The target is ribosomal protein S11 from Mycosphaerellaceae, possibly a single domain of it.

Target sequence: MTSPGEREKPYRLHVYATKHNTHLTFSKMVDVLLSLSAGNIGFRKAGRGSYDAAYQLGAFALKQMQEKGMLRDLHSLQVVMRGYGAGREAMTKIILGSEGRFIRNKITSVVDATRLKQGGPRSKKPRRLG

Starting minibinder: SEEKVKELLKIIKNTLSQMKNFVEEYIEELEDLIENIESAESIEEIKEEFDDFEEDLEIYFEMIFMFLKALKKRLQ

Backbone model:
Amino acid sequence: MTSPGEREKPYRLHVYATKHNTHLTFSKMVDVLLSLSAGNIGFRKAGRGSYDAAYQLGAFALKQMQEKGMLRDLHSLQVVMRGYGAGREAMTKIILGSEGRFIRNKITSVVDATRLKQGGPRSKKPRRLG
Amino acid sequence: SEEKVKELLKIIKNTLSQMKNFVEEYIEELEDLIENIESAESIEEIKEEFDDFEEDLEIYFEMIFMFLKALKKRLQ
């Protein structure tokens, strides 16, 4: 077994934390292996953006990743956080807690990919209608 | 080979399904915006609701574009 080629395919866990929802996407390079939202697991309306919904989503997603064997070849994981919704704090707690024990020591970086919109106040940006 | 084509089709179907899920969630957030605007009591509240929605919209479009780029890269 050669070692040099075993580590170049990065895994990413994308945490999309909007005000109204949390979405988790687990990918290997550009291939999506799992993508789940709080709505997909049964939370509705305002509850989709809650901390509790995001926490249950994260626990469920990690369980699914483990049960489906997605973690077998995982050697290096990048966590990408986007947005400032409750899912951000919830996923941090999950990763540091018992649910994250199988991935925590594989995390090589945590990246904030939240895009800042235009600089300064942007309330006058033109509205686009379909 | 037949097996490679079958695997590629599975990946494409899964990716398109995920993009559809994001669109459905975007529609739900638009419905929430309508409800929040209907209950707003000031122009400042309405402006805050649109600013919040714009932030969410950009994240949903980033997710959709990520899936589209993944499909395009897989087909190269």

Every structure and outcome here comes from computer modelling, not from laboratory measurement.

## Round 1: Two tyrosines and a threonine

What does Q18T/E25Y/D52Y do, with two mutations in the binder's first helix and one in its second?

Prediction: Computed binding goes down. The mutations trade two negative charges for aromatic rings and shorten a polar side chain. Neither design settles into a reliable position on the target, so contacts cannot explain the loss. The starting design remains the parent.

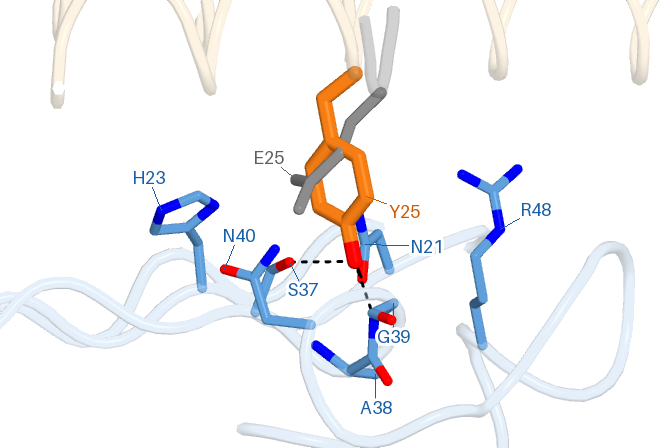
E25Y near target N21, S37 and R48, with the old side chain gray, the new one orange and target residues blue. Only one of the repeated predictions is pictured each time, with dashes for its possible hydrogen bonds; only those that persist from model to model count as bonds in the text.

## Round 2: Exchanging polar and nonpolar

How does the binder respond to E28W in helix 1, together with E54S/I59N in helix 2?

Prediction: The combination is predicted to impair binding. Two acids give way to a large ring and a small hydroxyl, while a hydrophobic residue turns polar. The placement is still uncertain, and no single mutation can be blamed.

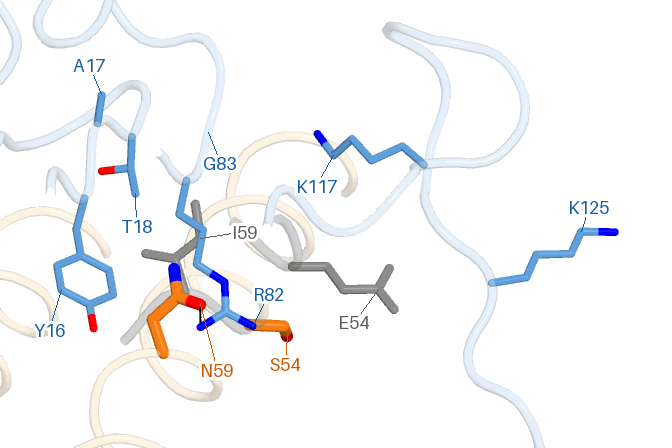
I59N and E54S with target Y16, T18, R82 and K117.

## Round 3: A shorter acid

Does E54D, alone in helix 2, make a difference?

Prediction: Predicted affinity stays about level. Aspartate keeps the charge on a side chain one carbon shorter, and the binder still has no dependable pose. The parent is kept.

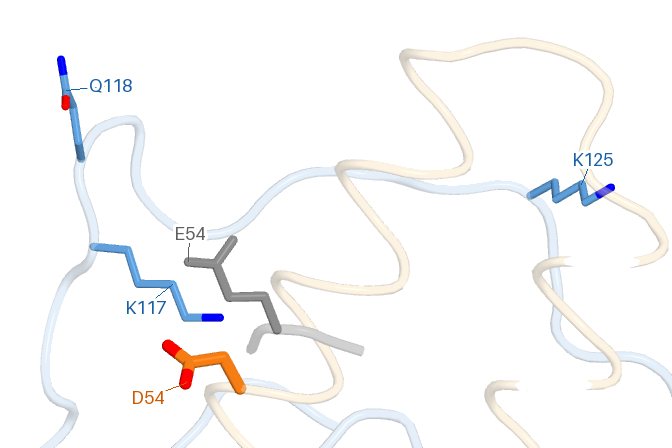
E54D with target K117, Q118 and K125.

## Round 4: Conservative substitutions

What about E25Q/D32E in helix 1, joined by E62D in helix 2?

Prediction: The modelled interaction hardly changes. Glutamine keeps the shape and polarity of binder E25 without its charge, and the other mutations only alter the length of an acid. No clear docking emerges, and none is carried forward.

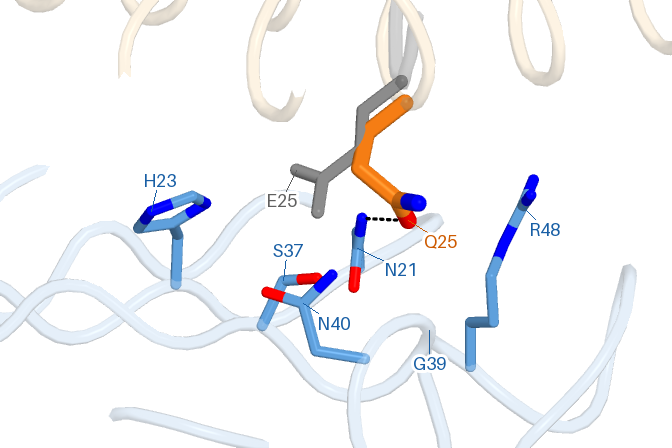
E25Q with target N21, S37, N40 and R48.

## Round 5: Lysine to arginine

Near the end of helix 2, what follows from K73R?

Prediction: The swap is predicted to be harmless, but brings no gain. Arginine spreads the same positive charge over a broader group. The binder's position remains unresolved, and the lysine stays.

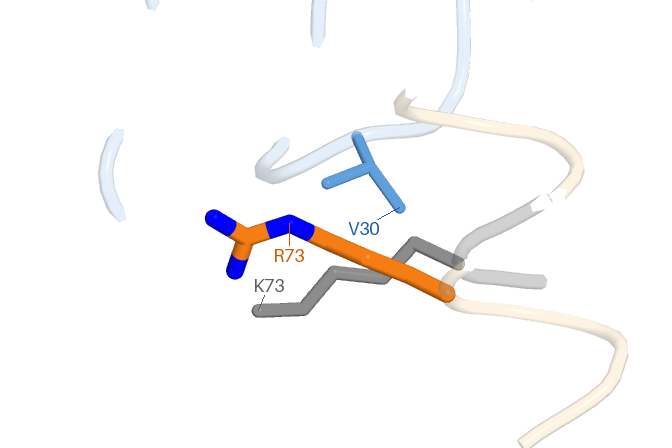
K73R with target V30.

## Round 6: Leucine at position 25

What happens with E25L alone in helix 1?

Prediction: Predicted affinity falls. Leucine removes both the charge and the side chain's ability to form hydrogen bonds. There are no trustworthy contacts to consult, but the earlier tyrosine and glutamine variants also fit a preference for a flexible polar residue here.

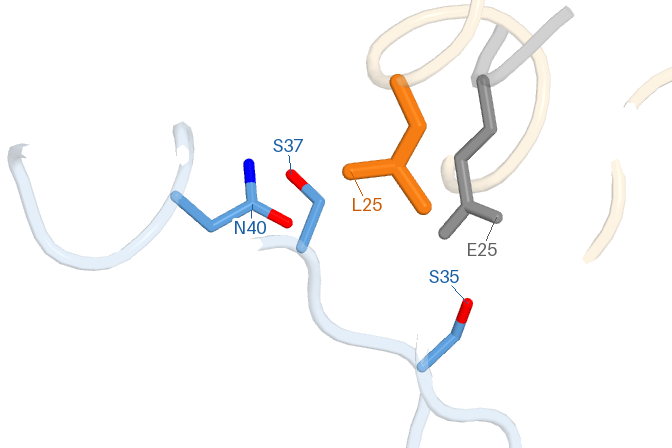
E25L with target S35, S37 and N40, the old binder laid onto the new pose.

## Round 7: Replacing aromatic rings

How does Q18T in helix 1 fare alongside Y60L/F67N in helix 2?

Prediction: Computed binding is essentially unchanged. One ring becomes aliphatic and another becomes a small amide. Because neither design docks convincingly, this says little about what those rings could do in a settled interface. The parent stands.

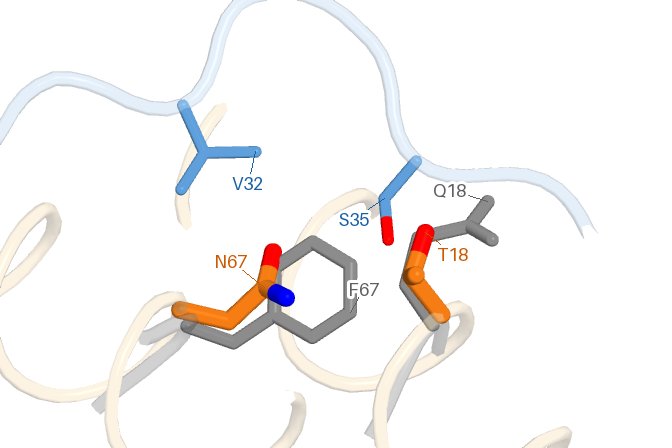
F67N and Q18T with target V32 and S35, the old binder laid onto the new pose.

## Round 8: Reversing a charge

What if helix 1 carries E25R?

Prediction: The modelled interaction gets weaker, again with no reliable pose to explain it. At binder position 25, arginine and leucine each lose ground alone and tyrosine does so in combination, while the glutamine combination holds level. The size and hydrogen bonding of glutamate may matter more than its charge alone.

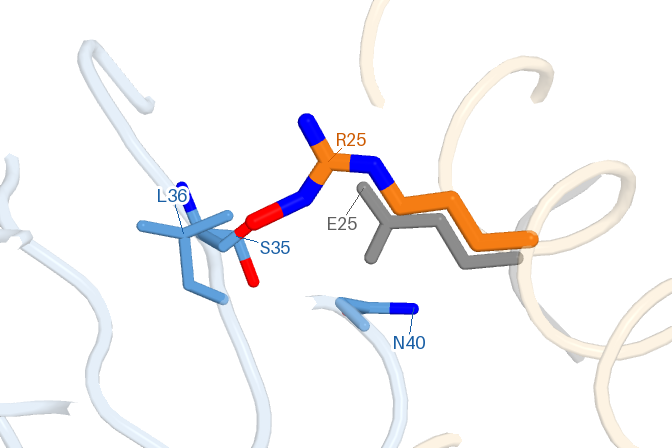
E25R with target S35, L36 and N40, the old binder laid onto the new pose.

## Round 9: Along the first helix

What comes of Q18N/E29D/D32L, all in helix 1?

Prediction: These mutations are predicted to improve binding, and a defined pose appears. Binder D29 forms a salt bridge with target R48. Binder L32 lies against target H20, K45 and A46, while binder N18 makes no lasting contact.

Leucine plausibly suits the histidine ring and the nonpolar parts of lysine and alanine better than aspartate does. The mutations arrive together, however, so none can claim the gain alone. All three enter the new parent.

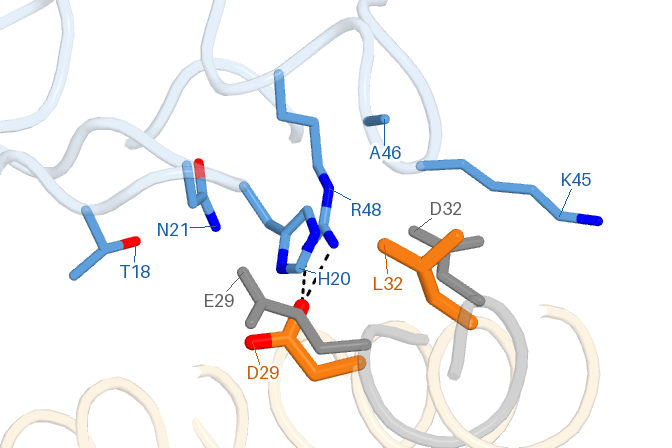
D32L and E29D with target H20, K45, A46 and R48.

## Round 10: Threonine at position 33

With that parent, what does L33T do in helix 1?

Prediction: Predicted affinity rises. The old leucine has no steady contact with the target, and the threonine only grazes target H20, so the larger changes lie elsewhere. Binder D29 now rests against target H20, binder D56 hydrogen bonds to the backbone of target K19, and binder I59 meets target T18.

In exchange, binder E28 loses its packing and backbone hydrogen bond with target K45, and binder E55 leaves target T18. The smaller side chain may let the helices settle more favorably around the target's K19 and H20 loop. L33T is carried forward.

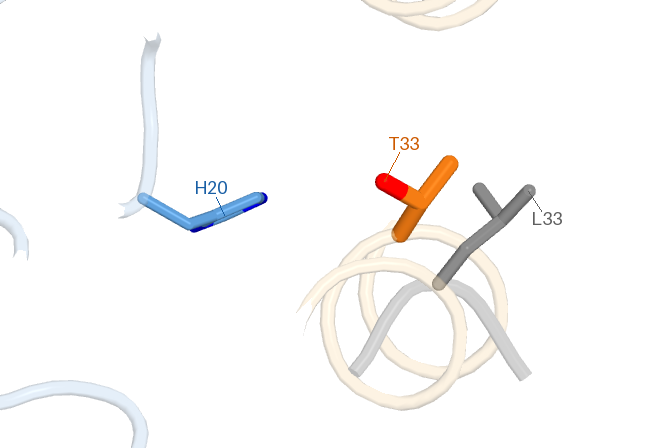
L33T with target H20.

## Round 11: Lysine to asparagine

Does K73N, near the end of helix 2, alter the picture?

Prediction: Computed binding holds roughly steady. The lysine only brushes target V30, whereas the shorter, neutral asparagine packs against it. A closer contact evidently need not bring a gain, and the parent keeps K73.

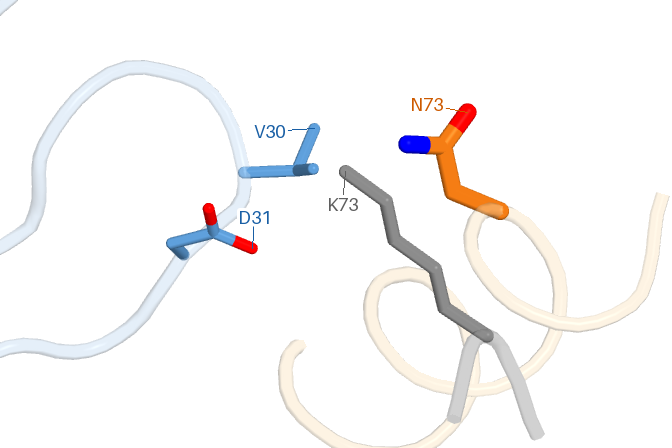
K73N with target V30 and D31.

## Round 12: Alanine to tyrosine

About a turn earlier in helix 2, what is the effect of A70Y?

Prediction: The modelled interaction gets much stronger. Alanine scarcely reaches target V30, but tyrosine lies against D31 and V32 on a target strand. Its broad ring probably covers surface that a methyl group leaves exposed.

Contacts also appear farther away: binder F22 packs against target L36 and S37, and binder D56 against target K19. This suggests that the ring helps seat both helices. A70Y joins the parent.

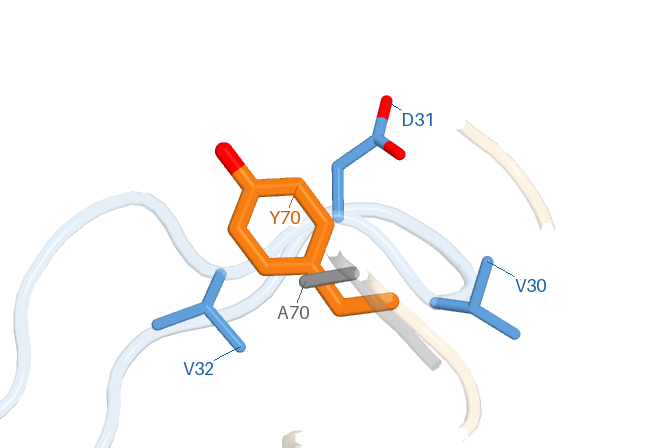
A70Y with target V30, D31 and V32.

## Round 13: Acid to amide

Back in helix 1, how does E28Q fare?

Prediction: Predicted affinity falls sharply. In the parent, binder E28 packs against target K45 and forms a salt bridge with target R48. Glutamine touches R48 but cannot pair charges with it, and the K45 contact goes.

Binder F22 also loses target L36 and S37, and binder E25 loses its backbone hydrogen bond to R48. A new salt bridge between binder R74 and target D31 does not compensate. The negative charge seems to anchor helix 1, which would also fit the loss with the earlier E28W combination. E28 stays.

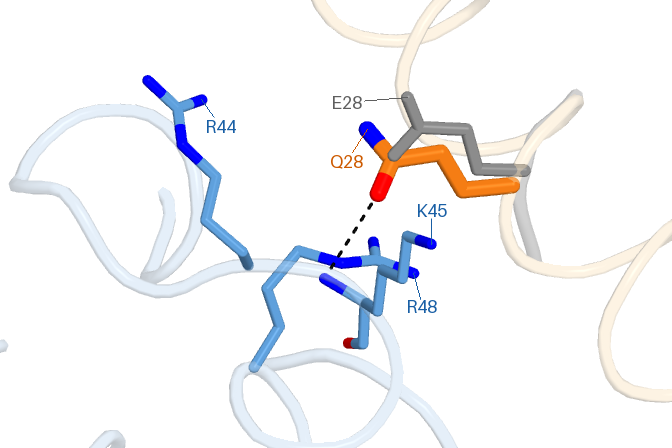
E28Q with target R44, K45 and R48.

## Round 14: Helix and connecting loop

What results from D29S in helix 1, combined with A40F/S42V in the binder's connecting loop?

Prediction: Computed binding goes down steeply. Binder D29 packs against target H20 and pairs with target R48, whereas serine holds neither. The two loop positions have no steady target contact before or after.

The binder shifts, pulling its F22 away from target H23, L36 and S37. New contacts, including binder I11 on target V32 and a salt bridge from binder E25 to target R48, fall short. Losing the acid is a plausible cause, though the loop mutations could also contribute. The parent is retained.

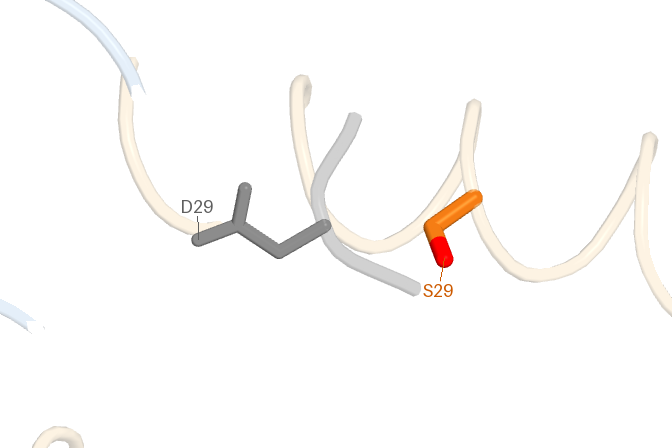
D29S with the old binder laid onto the new pose and no target residue close enough to be drawn.

## Round 15: Phenylalanine to isoleucine

What does F22I, a swap between hydrophobic residues in helix 1, bring?

Prediction: It is predicted to be very harmful. Binder F22 spans H23, L36 and S37 on the target's strands, while isoleucine keeps no steady contact. Binder E25 also loses its packing and backbone hydrogen bond with target R48. Hydrophobicity alone appears insufficient: the site probably needs the reach and flat face of the ring. F22 remains.

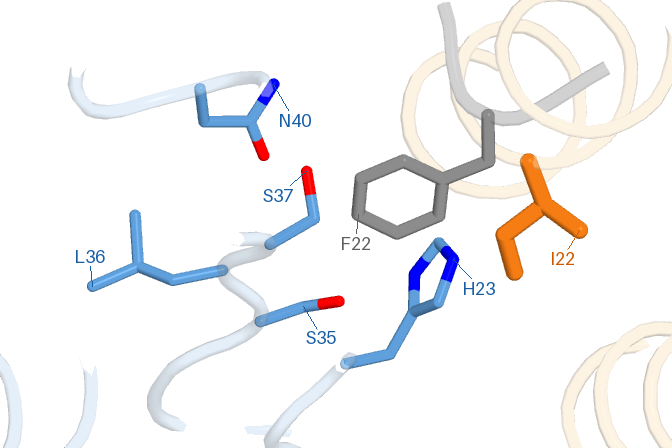
F22I with target H23, L36 and S37.

## Round 16: Aspartate to tyrosine

How does helix 2 respond to D56Y?

Prediction: The mutation is predicted to impair binding severely. Binder D56 sits against target T18 and K19 and hydrogen bonds to the K19 backbone. Tyrosine keeps T18 but exchanges K19 for packing and a hydrogen bond with target H20.

Helix 1 changes its contacts too. Binder E25 and E28 gain salt bridges with target R48 and R44 respectively, but binder F22 loses target L36 and S37, and the E25 backbone bond to R48 disappears. A compact acid likely fits this loop where a bulky ring disturbs the wider interface. The parent keeps D56.

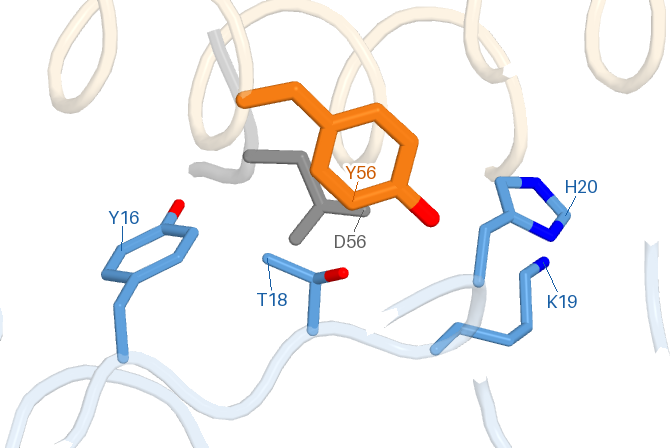
D56Y with target T18, K19 and H20.

## What the predictions favor

The best design overall is the parent from round 12, carrying Q18N/E29D/D32L/L33T/A70Y. Its predicted binding is far stronger than that of the start, and its interface is modelled with confidence.

Final sequence: SEEKVKELLKIIKNTLSNMKNFVEEYIEDLELTIENIESAESIEEIKEEFDDFEEDLEIYFEMIFMFLKYLKKRLQ

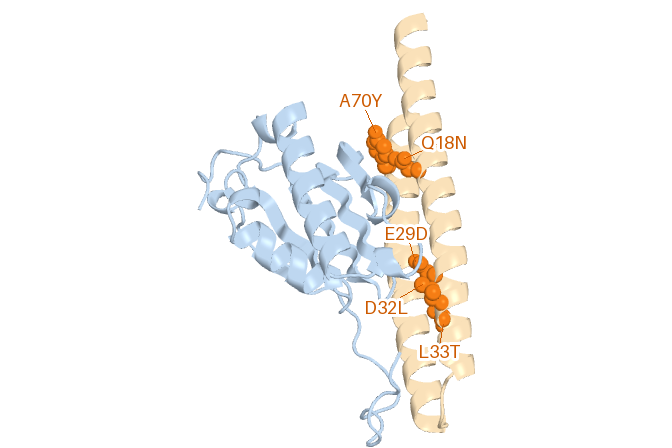
The final complex, target pale blue and binder pale orange, with side chains that differ from the start as orange spheres.

The predictions favor acids facing the target's basic residues. Binder E28 and D29 pair with target R48, while binder E25 hydrogen bonds to target N21 and S37. In helix 2, a short acid at D56 engages the backbone of target K19. Binder E49 and D52 also pair with K19, E58 with target R115 and E62 with target R82, though none of these four is tested alone.

Against the target's strands, the models favor aromatic rings at binder F22 and Y70. Binder I59, M63, M66 and F67, also untested singly, extend the packing over target residues including Y16, H23, T25 and V32. Near target H20, the favored pattern is a nonpolar residue at binder position 32 beside a small one at 33.

The predictions argue against neutralizing the binder's acids near target R48, placing leucine or arginine at binder position 25, removing the ring at 22, or adding a bulky ring at 56. Each large predicted loss also pulls binder F22 or its replacement off target L36 and S37, so new salt bridges appear to be a poor trade for that packing.